# Tuning a nanobody against a bacterial nuclease

The starting design is a nanobody (VHH) that lies against a helical face of its target, a bacterial nuclease. All structures and binding effects described here are model predictions, and none is an experimental finding.

Target sequence: MDGDTFWLNGVKIRIADIDTPEISEPRCDYEYQLGMRATYRLVELLNDGPFELTTIGSRDEDQYGRKLRVVTRGGRSLGDQLVSEGLARTWTGRREPWC

Starting design: QVQLVESGGGLVQAGGSLRLSCAASGRTDSIDAMAWFRRAPGKEREFVAAIRWSNGRTYYTDSVKGRFTISRDHAKNTVSLQMNSLRPEDTAVYYCAARLPRPKSPVNEFSWGQGTRVTVSA

Predicted complex (target, then binder):
């Protein structure tokens, strides 16, 4: 889930409002190539300027110890930007297949 | 922290072949994949091929399957892209990339080479 996770100051952040293709254990070539594109694009967006991290409700971490955050800039979700570009899907409560 | 140097680009006629090479140096022990991306004039950088460093598994975008082969020399930290049956639409600057699974900042998720130009004439 590399297009929906990143490291900030040694802390692993999971972008809580989206899902992106897997690049660690992809099920097909399409999933890997789209996941690589999503990861590349996330890096560009994060480096484009300052951003804010917001929790969803009271939940701070997922079951894997990753910090659950929505990433915003000027009140706009960067996760939503990835969705608009076809590189992510809005999180529905479960993973959907990419292939 | 990782330096990438591409070579092997040039001008070739359609139907021809080129072999691109990319040597990684520096702190290479954290690389989990090496990849080729390309940027055609007026277009966004697009994924071409990748190889996972631990197990050698390869991935290709659909438009290059059967024509391009990515390979590695793990001992030399070198990745190659054999490009056969080249078409004018393969014309682009080709960039080598190395993916680092635990970068210190978002900028370091990928290390990039300077690029090598491939021109395929009709």
């Amino acid at each position: 889930m590399d297009g929906d996770t990143f490291w900030l100051n040694g802390v692993k952040i999971r972008i809580a409002d989206i899902d992106t293709p897997e690049i660690s254990e992809p099920r097909c070539d399409y999933e890997y190539q789209l996941g690589m594109r999503a990861t590349y694009r996330l890096v560009e967006l994060l480096n484009d300027g300052p951003f804010e991290l917001t929790t969803i409700g009271s939940r701070d971490e997922d079951q894997y110890g990753r910090k659950l955050r929505v990433v915003t800039r000027g009140g706009r979700s960067l996760g939503d930007q990835l969705v608009s570009e076809g590189l992510a899907r809005t999180w529905t409560g479960r993973r959907e297949p990419w292939c | 922290q990782v330096q990438l140097v591409e070579s092997g680009g040039g001008l070739v006629q359609a139907g021809g072949s080129l072999r691109l090479s990319c040597a990684a140096s520096g702190r290479t022990d954290s690389i989990d994949a090496m990849a080729w991306f390309r940027r055609a004039p007026g277009k966004e950088r697009e994924f071409v091929a990748a190889i996972r460093w631990s197990n050698g598994r390869t991935y290709y975008t659909d438009s290059v399957k059967g024509r391009f082969t990515i390979s590695r020399d793990h001992a030399k930290n070198t990745v190659s892209l054999q490009m056969n049956s080249l078409r004018p639409e393969d014309t682009a600057v080709y960039y080598c990339a190395a993916r680092l699974p635990r970068p210190k900042s978002p900028v370091n998720e990928f290390s990039w080479g300077q690029g090598t130009r491939v021109t395929v004439s009709a």

Numbering runs sequentially along each chain and follows no antibody scheme. In the binder's CDR3 loop, F110 rests on target M36, T39 and Y40, flanked by binder R99 and E109, while P106 and V107 reach target L46 and N47. The binder's framework adds F37, R45, F47 and W112 along the same face. CDR2 covers target S24, P26, D29 and Y32, and binder K65 forms a salt bridge with target D29.

Each design is made from, and compared with, the best so far, called the reference.

## Y59L, P101W, R102L and F110D

Predicted affinity falls sharply with these four mutations. In the reference, binder Y59 covers target P26, D29 and Y32, R102 leans on target W7, and P101 grazes it. The variant cannot be placed reliably, so its contacts are unknown. F110D is a plausible culprit, since it puts a charge where a ring lies against target M36, T39 and Y40.

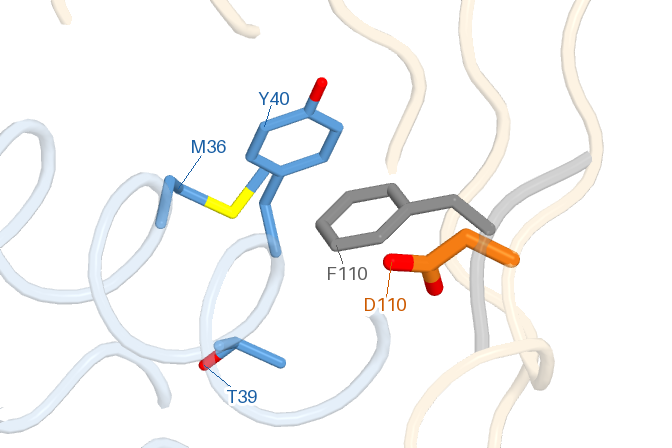
F110D overlaid on the earlier pose, with the old side chain gray, the new one orange, and target M36, T39 and Y40 blue. These views use one predicted model apiece and draw its polar contacts as dashes; the discussion ignores those that don't recur across predictions.

## T58Y and F110V

With T58Y and F110V, predicted affinity is far lower, and no dependable pose emerges. Binder T58 only brushes target D29, whereas F110 is central. Valine is nonpolar but may be too short to span target M36, T39 and Y40, though the added bulk at binder position 58 could also contribute.

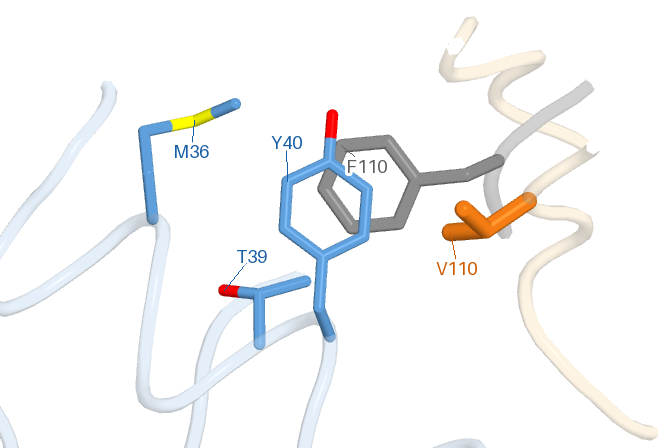
F110V beside target M36, T39 and Y40.

## Y59G and F110S

Y59G with F110S lowers predicted affinity greatly and leaves the binding mode uncertain. Two aromatic rings go at once, one from around target Y32 and the other from around target Y40. Glycine and serine probably offer too little surface to replace them.

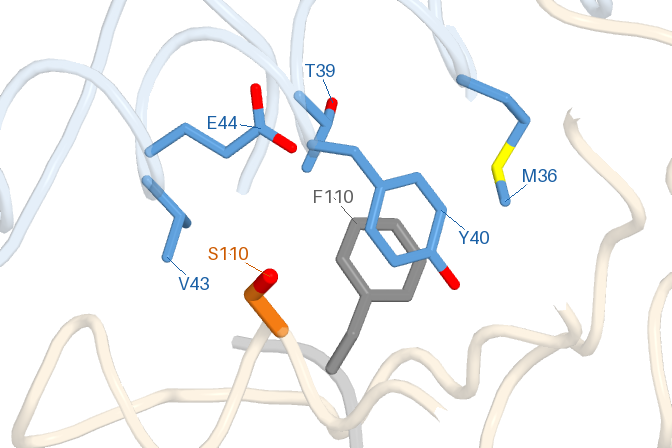
F110S with target M36, T39, Y40, V43 and E44.

## A33I, Y59I, P106L and V107N

This design has a much lower predicted affinity. In the reference, binder A33 skims target Y32, Y59 lies against it, and P106 and V107 meet target L46 and N47. The new contacts are unresolved. Losing the flat tyrosine ring or the proline's restraint on CDR3 could each be costly.

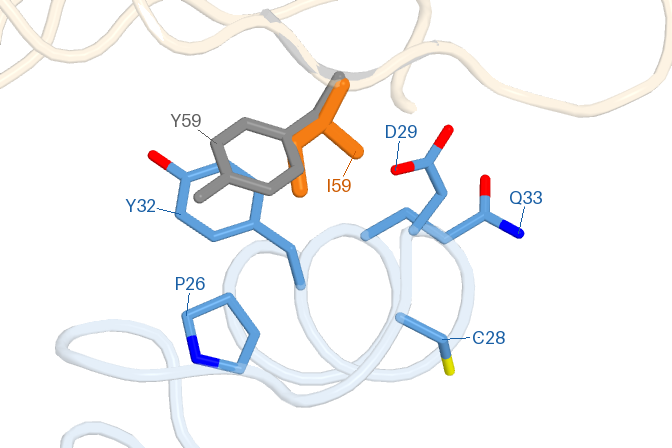
Y59I overlaid on the earlier pose, with target P26, C28, D29, Y32 and Q33.

## A50F and R99F

A steep fall in predicted affinity follows A50F and R99F, and the variant has no trustworthy placement. Binder A50 already touches target Y32 with just a methyl group, so a phenyl ring may crowd it. R99F trades a flexible cation beside target I23 and M36 for a rigid ring, an effect that cannot be separated here.

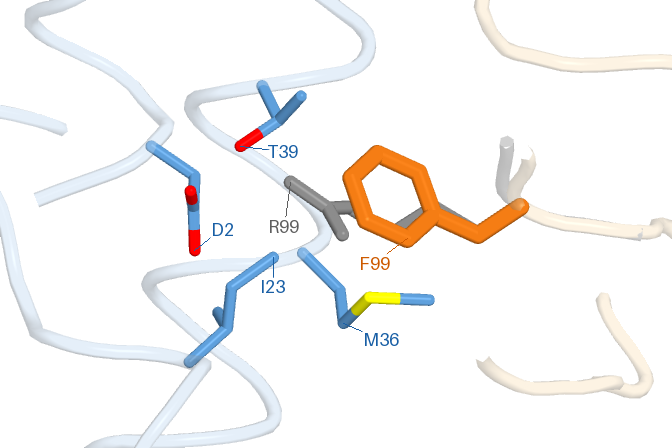
R99F overlaid on the earlier pose, with target D2, I23, M36 and T39.

## R52Y, R102K, P103E and F110M

Predicted affinity is far lower for this set, and the pose is uncertain. The binder loses the arginine that hydrogen-bonds to the backbone of target S24, changes two residues beside target W7, and swaps the F110 ring for a flexible chain. Methionine may fit poorly despite being hydrophobic, but any of the four could matter.

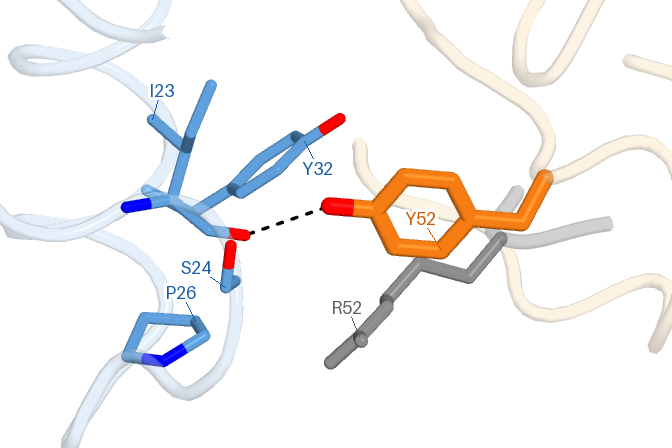
R52Y near target I23, S24, P26 and Y32.

## K104R and S105N

Predicted affinity rises with K104R and S105N, and both are carried forward in a new reference. Neither original residue holds a steady target contact. Now the backbone of binder R104 hydrogen-bonds to that of target N9, and N105 lightly meets target W7, L8 and N9. Because the bond joins main chains, the gain may reflect a better-placed loop more than arginine's charge.

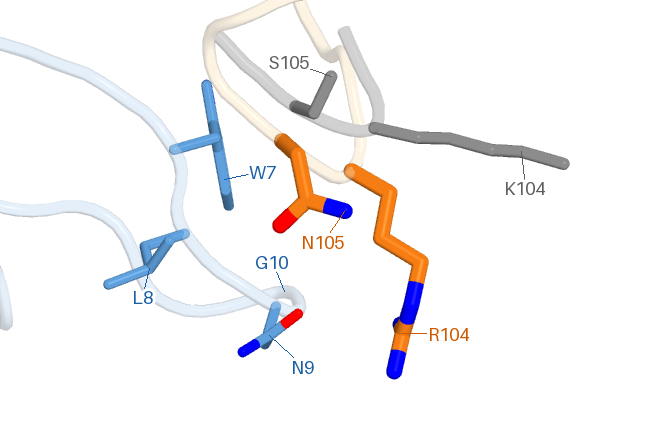
K104R and S105N alongside target W7, L8, N9 and G10.

## P101Y, R104Q and N105L

These three mutations lower predicted affinity. The backbone hydrogen bonds from binder positions 101 and 104 to target W7 and N9 disappear, and L105 only grazes target W7. Nearby, binder V107 shifts from target N47 to L46, which P106 releases, and binder R52 leaves target Y32. CDR3 appears to settle differently, giving up polar anchors.

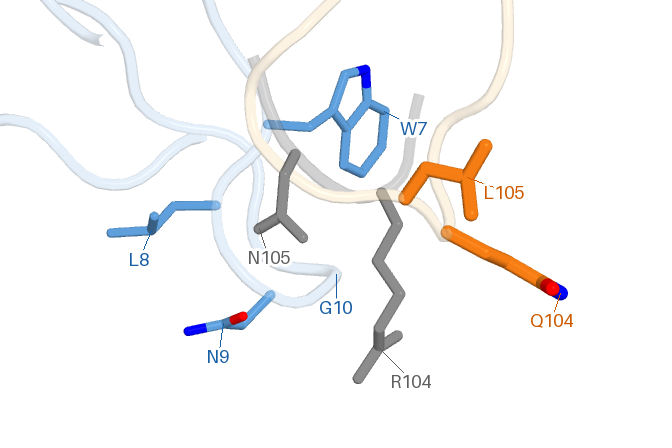
R104Q and N105L alongside target W7, L8, N9 and G10.

## R52W, P103Y and N105I

Here predicted affinity drops a long way, with no reliable pose to inspect. In the reference, binder R52 bonds to the backbone of target S24 and lies against Y32, while binder P103 and N105 sit by target W7. Tryptophan, like tyrosine earlier, probably cannot reproduce arginine's reach and hydrogen bonding, although neither substitution is tested alone.

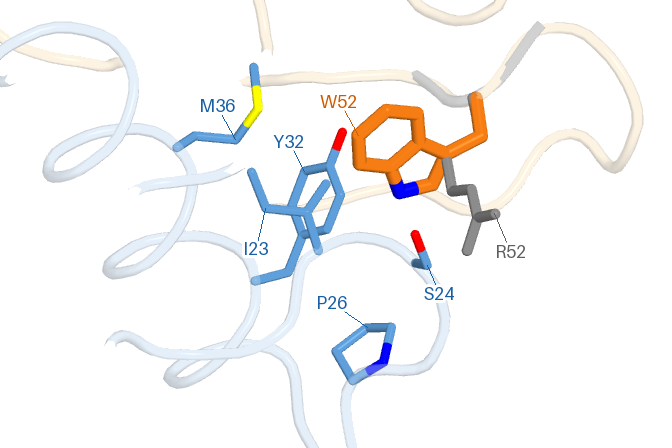
R52W overlaid on the earlier pose, with target I23, S24, P26, Y32 and M36.

## R99Y and V107S

Predicted affinity is essentially unchanged by R99Y and V107S, so the reference stays. Binder Y99 keeps arginine's hydrogen bond to the backbone of target M1 and its contact with M36, and adds target I23 and T39. Binder S107 meets target N47 more loosely than valine does, and E109 loses target T39. Gains and losses may cancel.

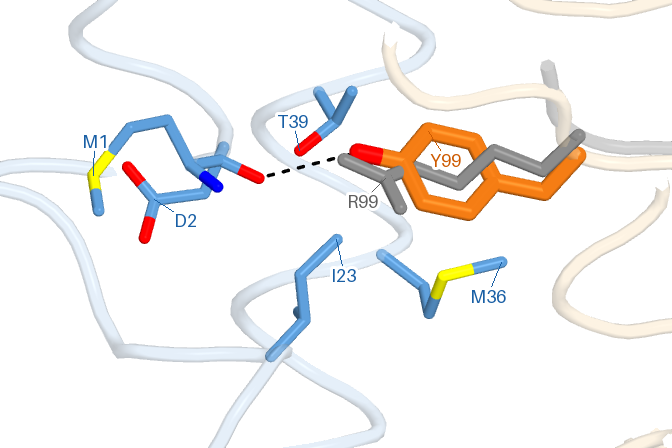
R99Y among target M1, D2, I23, M36 and T39.

## V107I, E109R and F110Y

Together these mutations bring a large fall in predicted affinity and an unresolved pose. V107I enlarges the side chain at target N47, E109R reverses a charge beside target T39 and V43, and F110Y adds a hydroxyl to the central ring. Burying the new charge or the hydroxyl could be unfavorable.

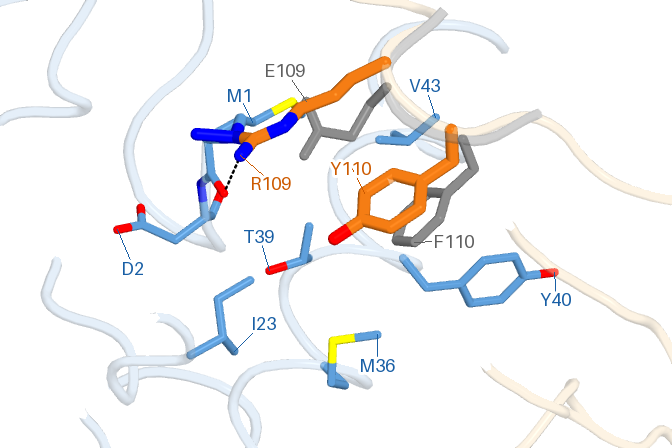
F110Y and E109R with target M1, D2, I23, M36, T39, Y40 and V43.

## R99Y and N105Y

Pairing R99Y with N105Y leaves predicted affinity about level, and neither is kept. Binder Y99 again covers target I23, M36 and T39, this time without the bond to M1, and Y105 merely skims target W7 and N9. Binder R104 loses its bond to target N9, and framework contacts with target R37 and Y40 lapse, perhaps offsetting the broader packing.

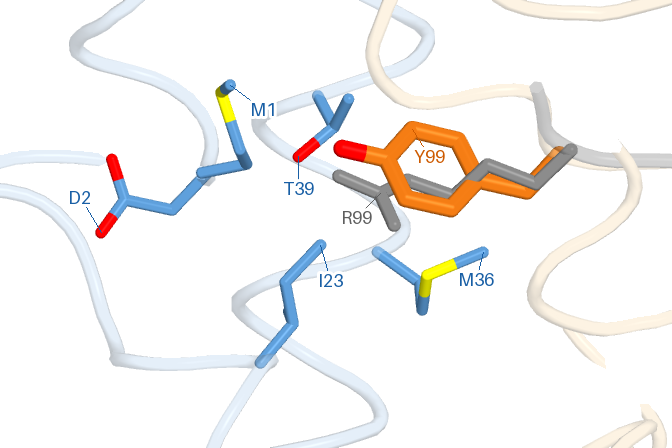
R99Y beside target M1, D2, I23, M36 and T39.

## R99E, R102T, R104Q and F110V

Predicted affinity is lower with these four, and the complex cannot be modelled with confidence. The binder gives up arginines that contact target M1, M36, W7 and N9, along with the central phenyl ring. The result fits a need for F110, though the large shift in charge may also count.

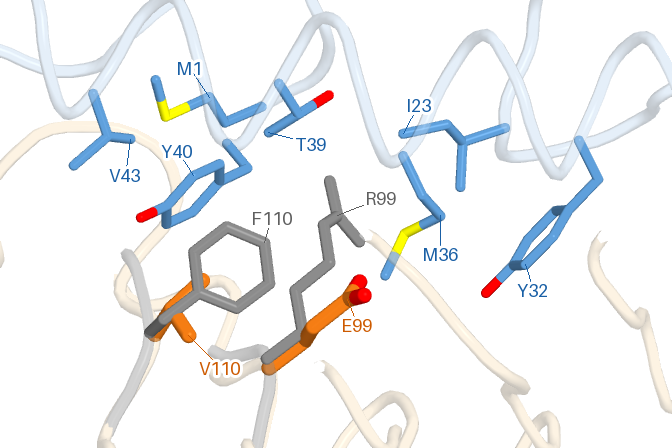
R99E and F110V overlaid on the earlier pose, with target M1, I23, Y32, M36, T39, Y40 and V43.

## V107S and E109I

V107S with E109I reduces predicted affinity, and the new contacts are uncertain. Since V107S appeared earlier without a net loss, suspicion leans toward E109I. Glutamate's side chain lies along target T39 and V43, where isoleucine, branched close to the backbone, may fit less well.

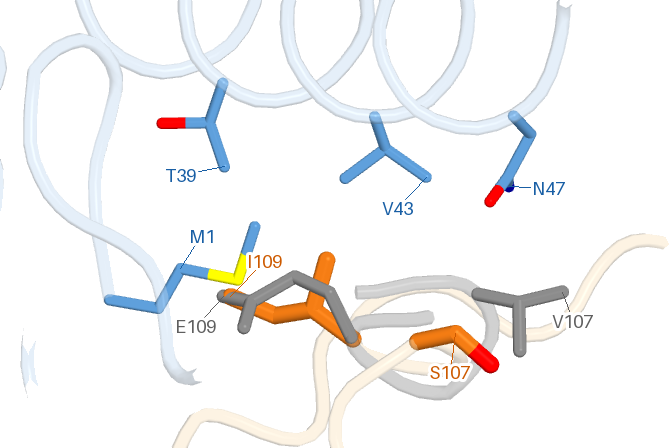
E109I and V107S near target M1, T39, V43 and N47.

## T58Y and E109N

Predicted affinity falls with T58Y and E109N, again without a dependable pose. Asparagine is a carbon shorter than glutamate and may not reach as well across target T39 and V43. The tyrosine, replacing a marginal contact with target D29, could share responsibility.

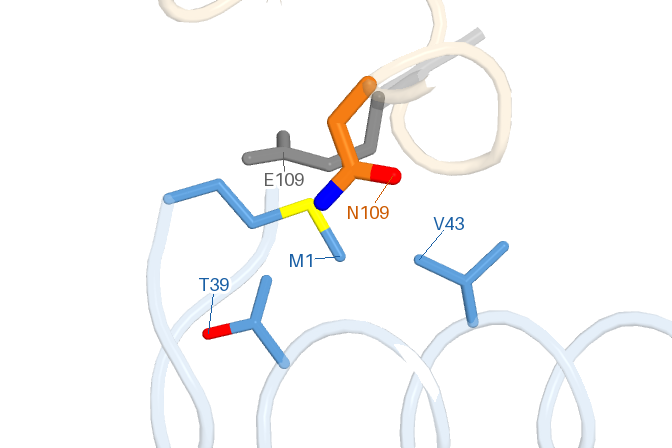
E109N near target M1, T39 and V43.

## I31T, R99Y, P103A and E109M

Predicted affinity is higher, and all four mutations enter the reference. Binder Y99 covers target I23, M36 and T39 while bonding to the backbone of M1, and binder M109 lies against target M1 and V43. Binder A103 eases away from target W7, N105 gains hydrogen bonds to the backbone and side chain of target N9, and R52 slips off target Y32. Binder position 31 has no steady contact before or after.

R99Y brought no net gain in earlier pairings, so the benefit probably involves its companions, through methionine's long nonpolar chain or a loop better placed at target N9.

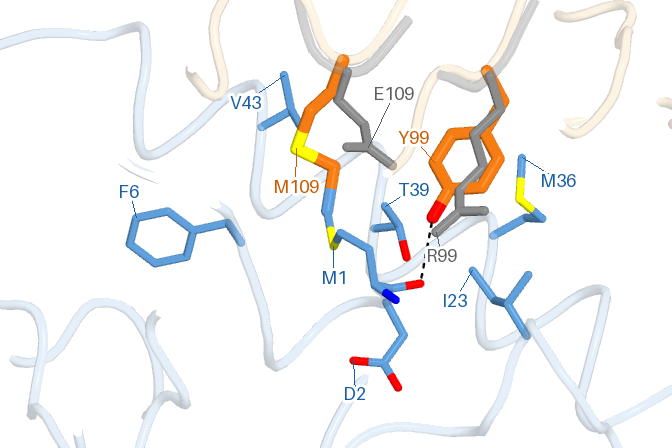
R99Y and E109M among target M1, D2, F6, I23, M36, T39 and V43.

## G56D, R57G, A103P and V107S

This combination lowers predicted affinity. Binder positions 56 and 57 stay clear of the target, and S107 loosens the contact with target N47. The restored P103 and its neighbor R102 press on target W7, and R52 regains target Y32, but N105 loses its bonds to target N9 and Y99 leaves target I23. Contact with target W7 seems a poor exchange for those bonds.

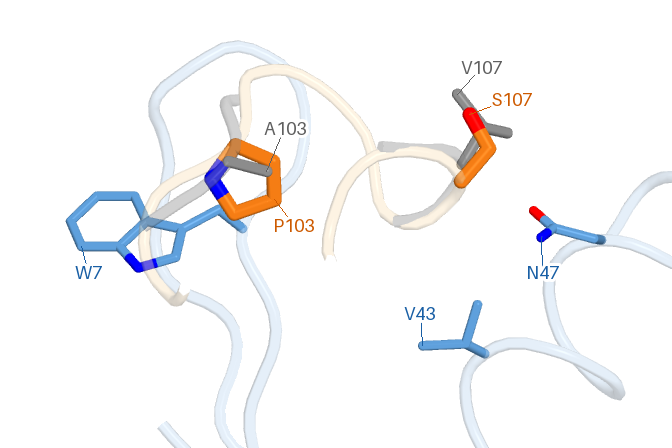
V107S and A103P with target W7, V43 and N47.

## P101Y and M109I

With P101Y and M109I, predicted affinity falls steeply. Locally little looks amiss: binder I109 still meets target M1 and V43, Y101 replaces proline's packing against target M1 with a main-chain hydrogen bond, and R52 regains target Y32. However, binder R104 and N105 lose their bonds to target N9. Both designs containing P101Y lose this anchor, suggesting that proline helps shape the loop.

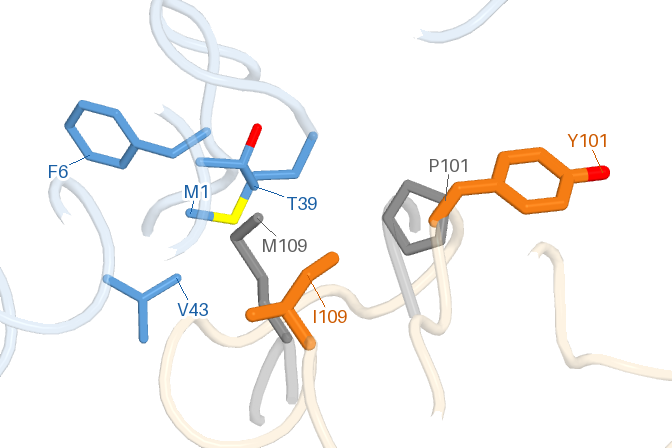
M109I and P101Y with target M1, F6, T39 and V43.

## S54R, V107S and N108G

Predicted affinity rises with these three, and the design becomes the reference. Binder positions 54 and 108 have no steady target contact before or after, and S107 touches target N47 more lightly than valine does. Binder R52 regains target Y32, but that also happens in designs that fare worse. The contacts do not explain this gain.

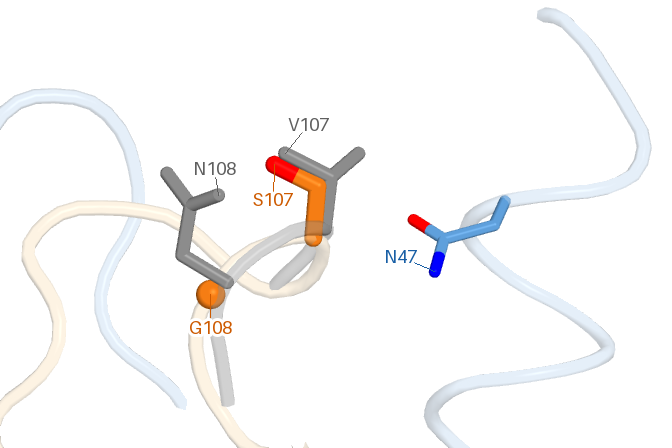
V107S and N108G near target N47.

## The resulting design

The last design is the best overall, with a predicted affinity far higher than that of the start. It carries I31T, S54R, R99Y, P103A, K104R, S105N, V107S, N108G and E109M, and its interface is modelled with confidence.

Final sequence: QVQLVESGGGLVQAGGSLRLSCAASGRTDSTDAMAWFRRAPGKEREFVAAIRWRNGRTYYTDSVKGRFTISRDHAKNTVSLQMNSLRPEDTAVYYCAAYLPRARNPSGMFSWGQGTRVTVSA

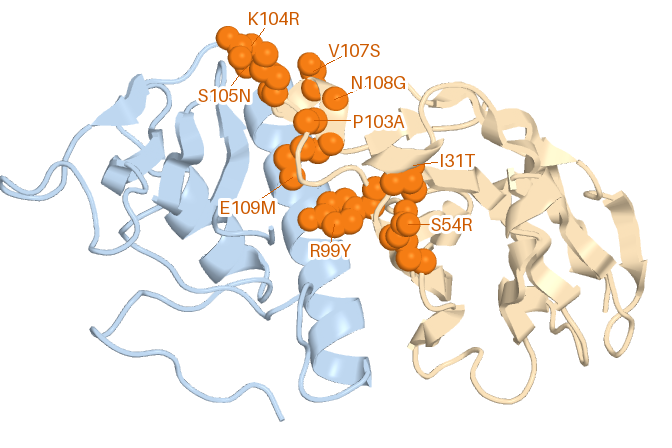
The whole final complex, with the target pale blue, the binder pale orange, and side chains that differ from the start as orange spheres.

## What this target wants from a binder

The predictions favor aromatic coverage of the helical face: binder F110 on target M36, T39, Y40 and V43, and binder Y59 on target P26, D29 and Y32. Framework F37, R45, F47 and W112 extend that surface, and K65 pairs with target D29. The favored combination also has a tyrosine at binder position 99, which both packs and hydrogen-bonds, and a long, unbranched methionine at 109.

At the edges, the predictions favor hydrogen bonds to target loops. Binder R52 engages the backbone of target I23 and S24, while R104 and N105 hold the turn at target N9 and G10, apparently helped by proline at binder position 101 and alanine at 103.

They disfavor replacing binder F110 or Y59, placing aromatic rings at 50, 52 or 101, and using isoleucine, asparagine or arginine at 109. Because every mutation arrives with others, these preferences are inferences from combinations, best supported at F110, where every design with a substitution has lower predicted affinity.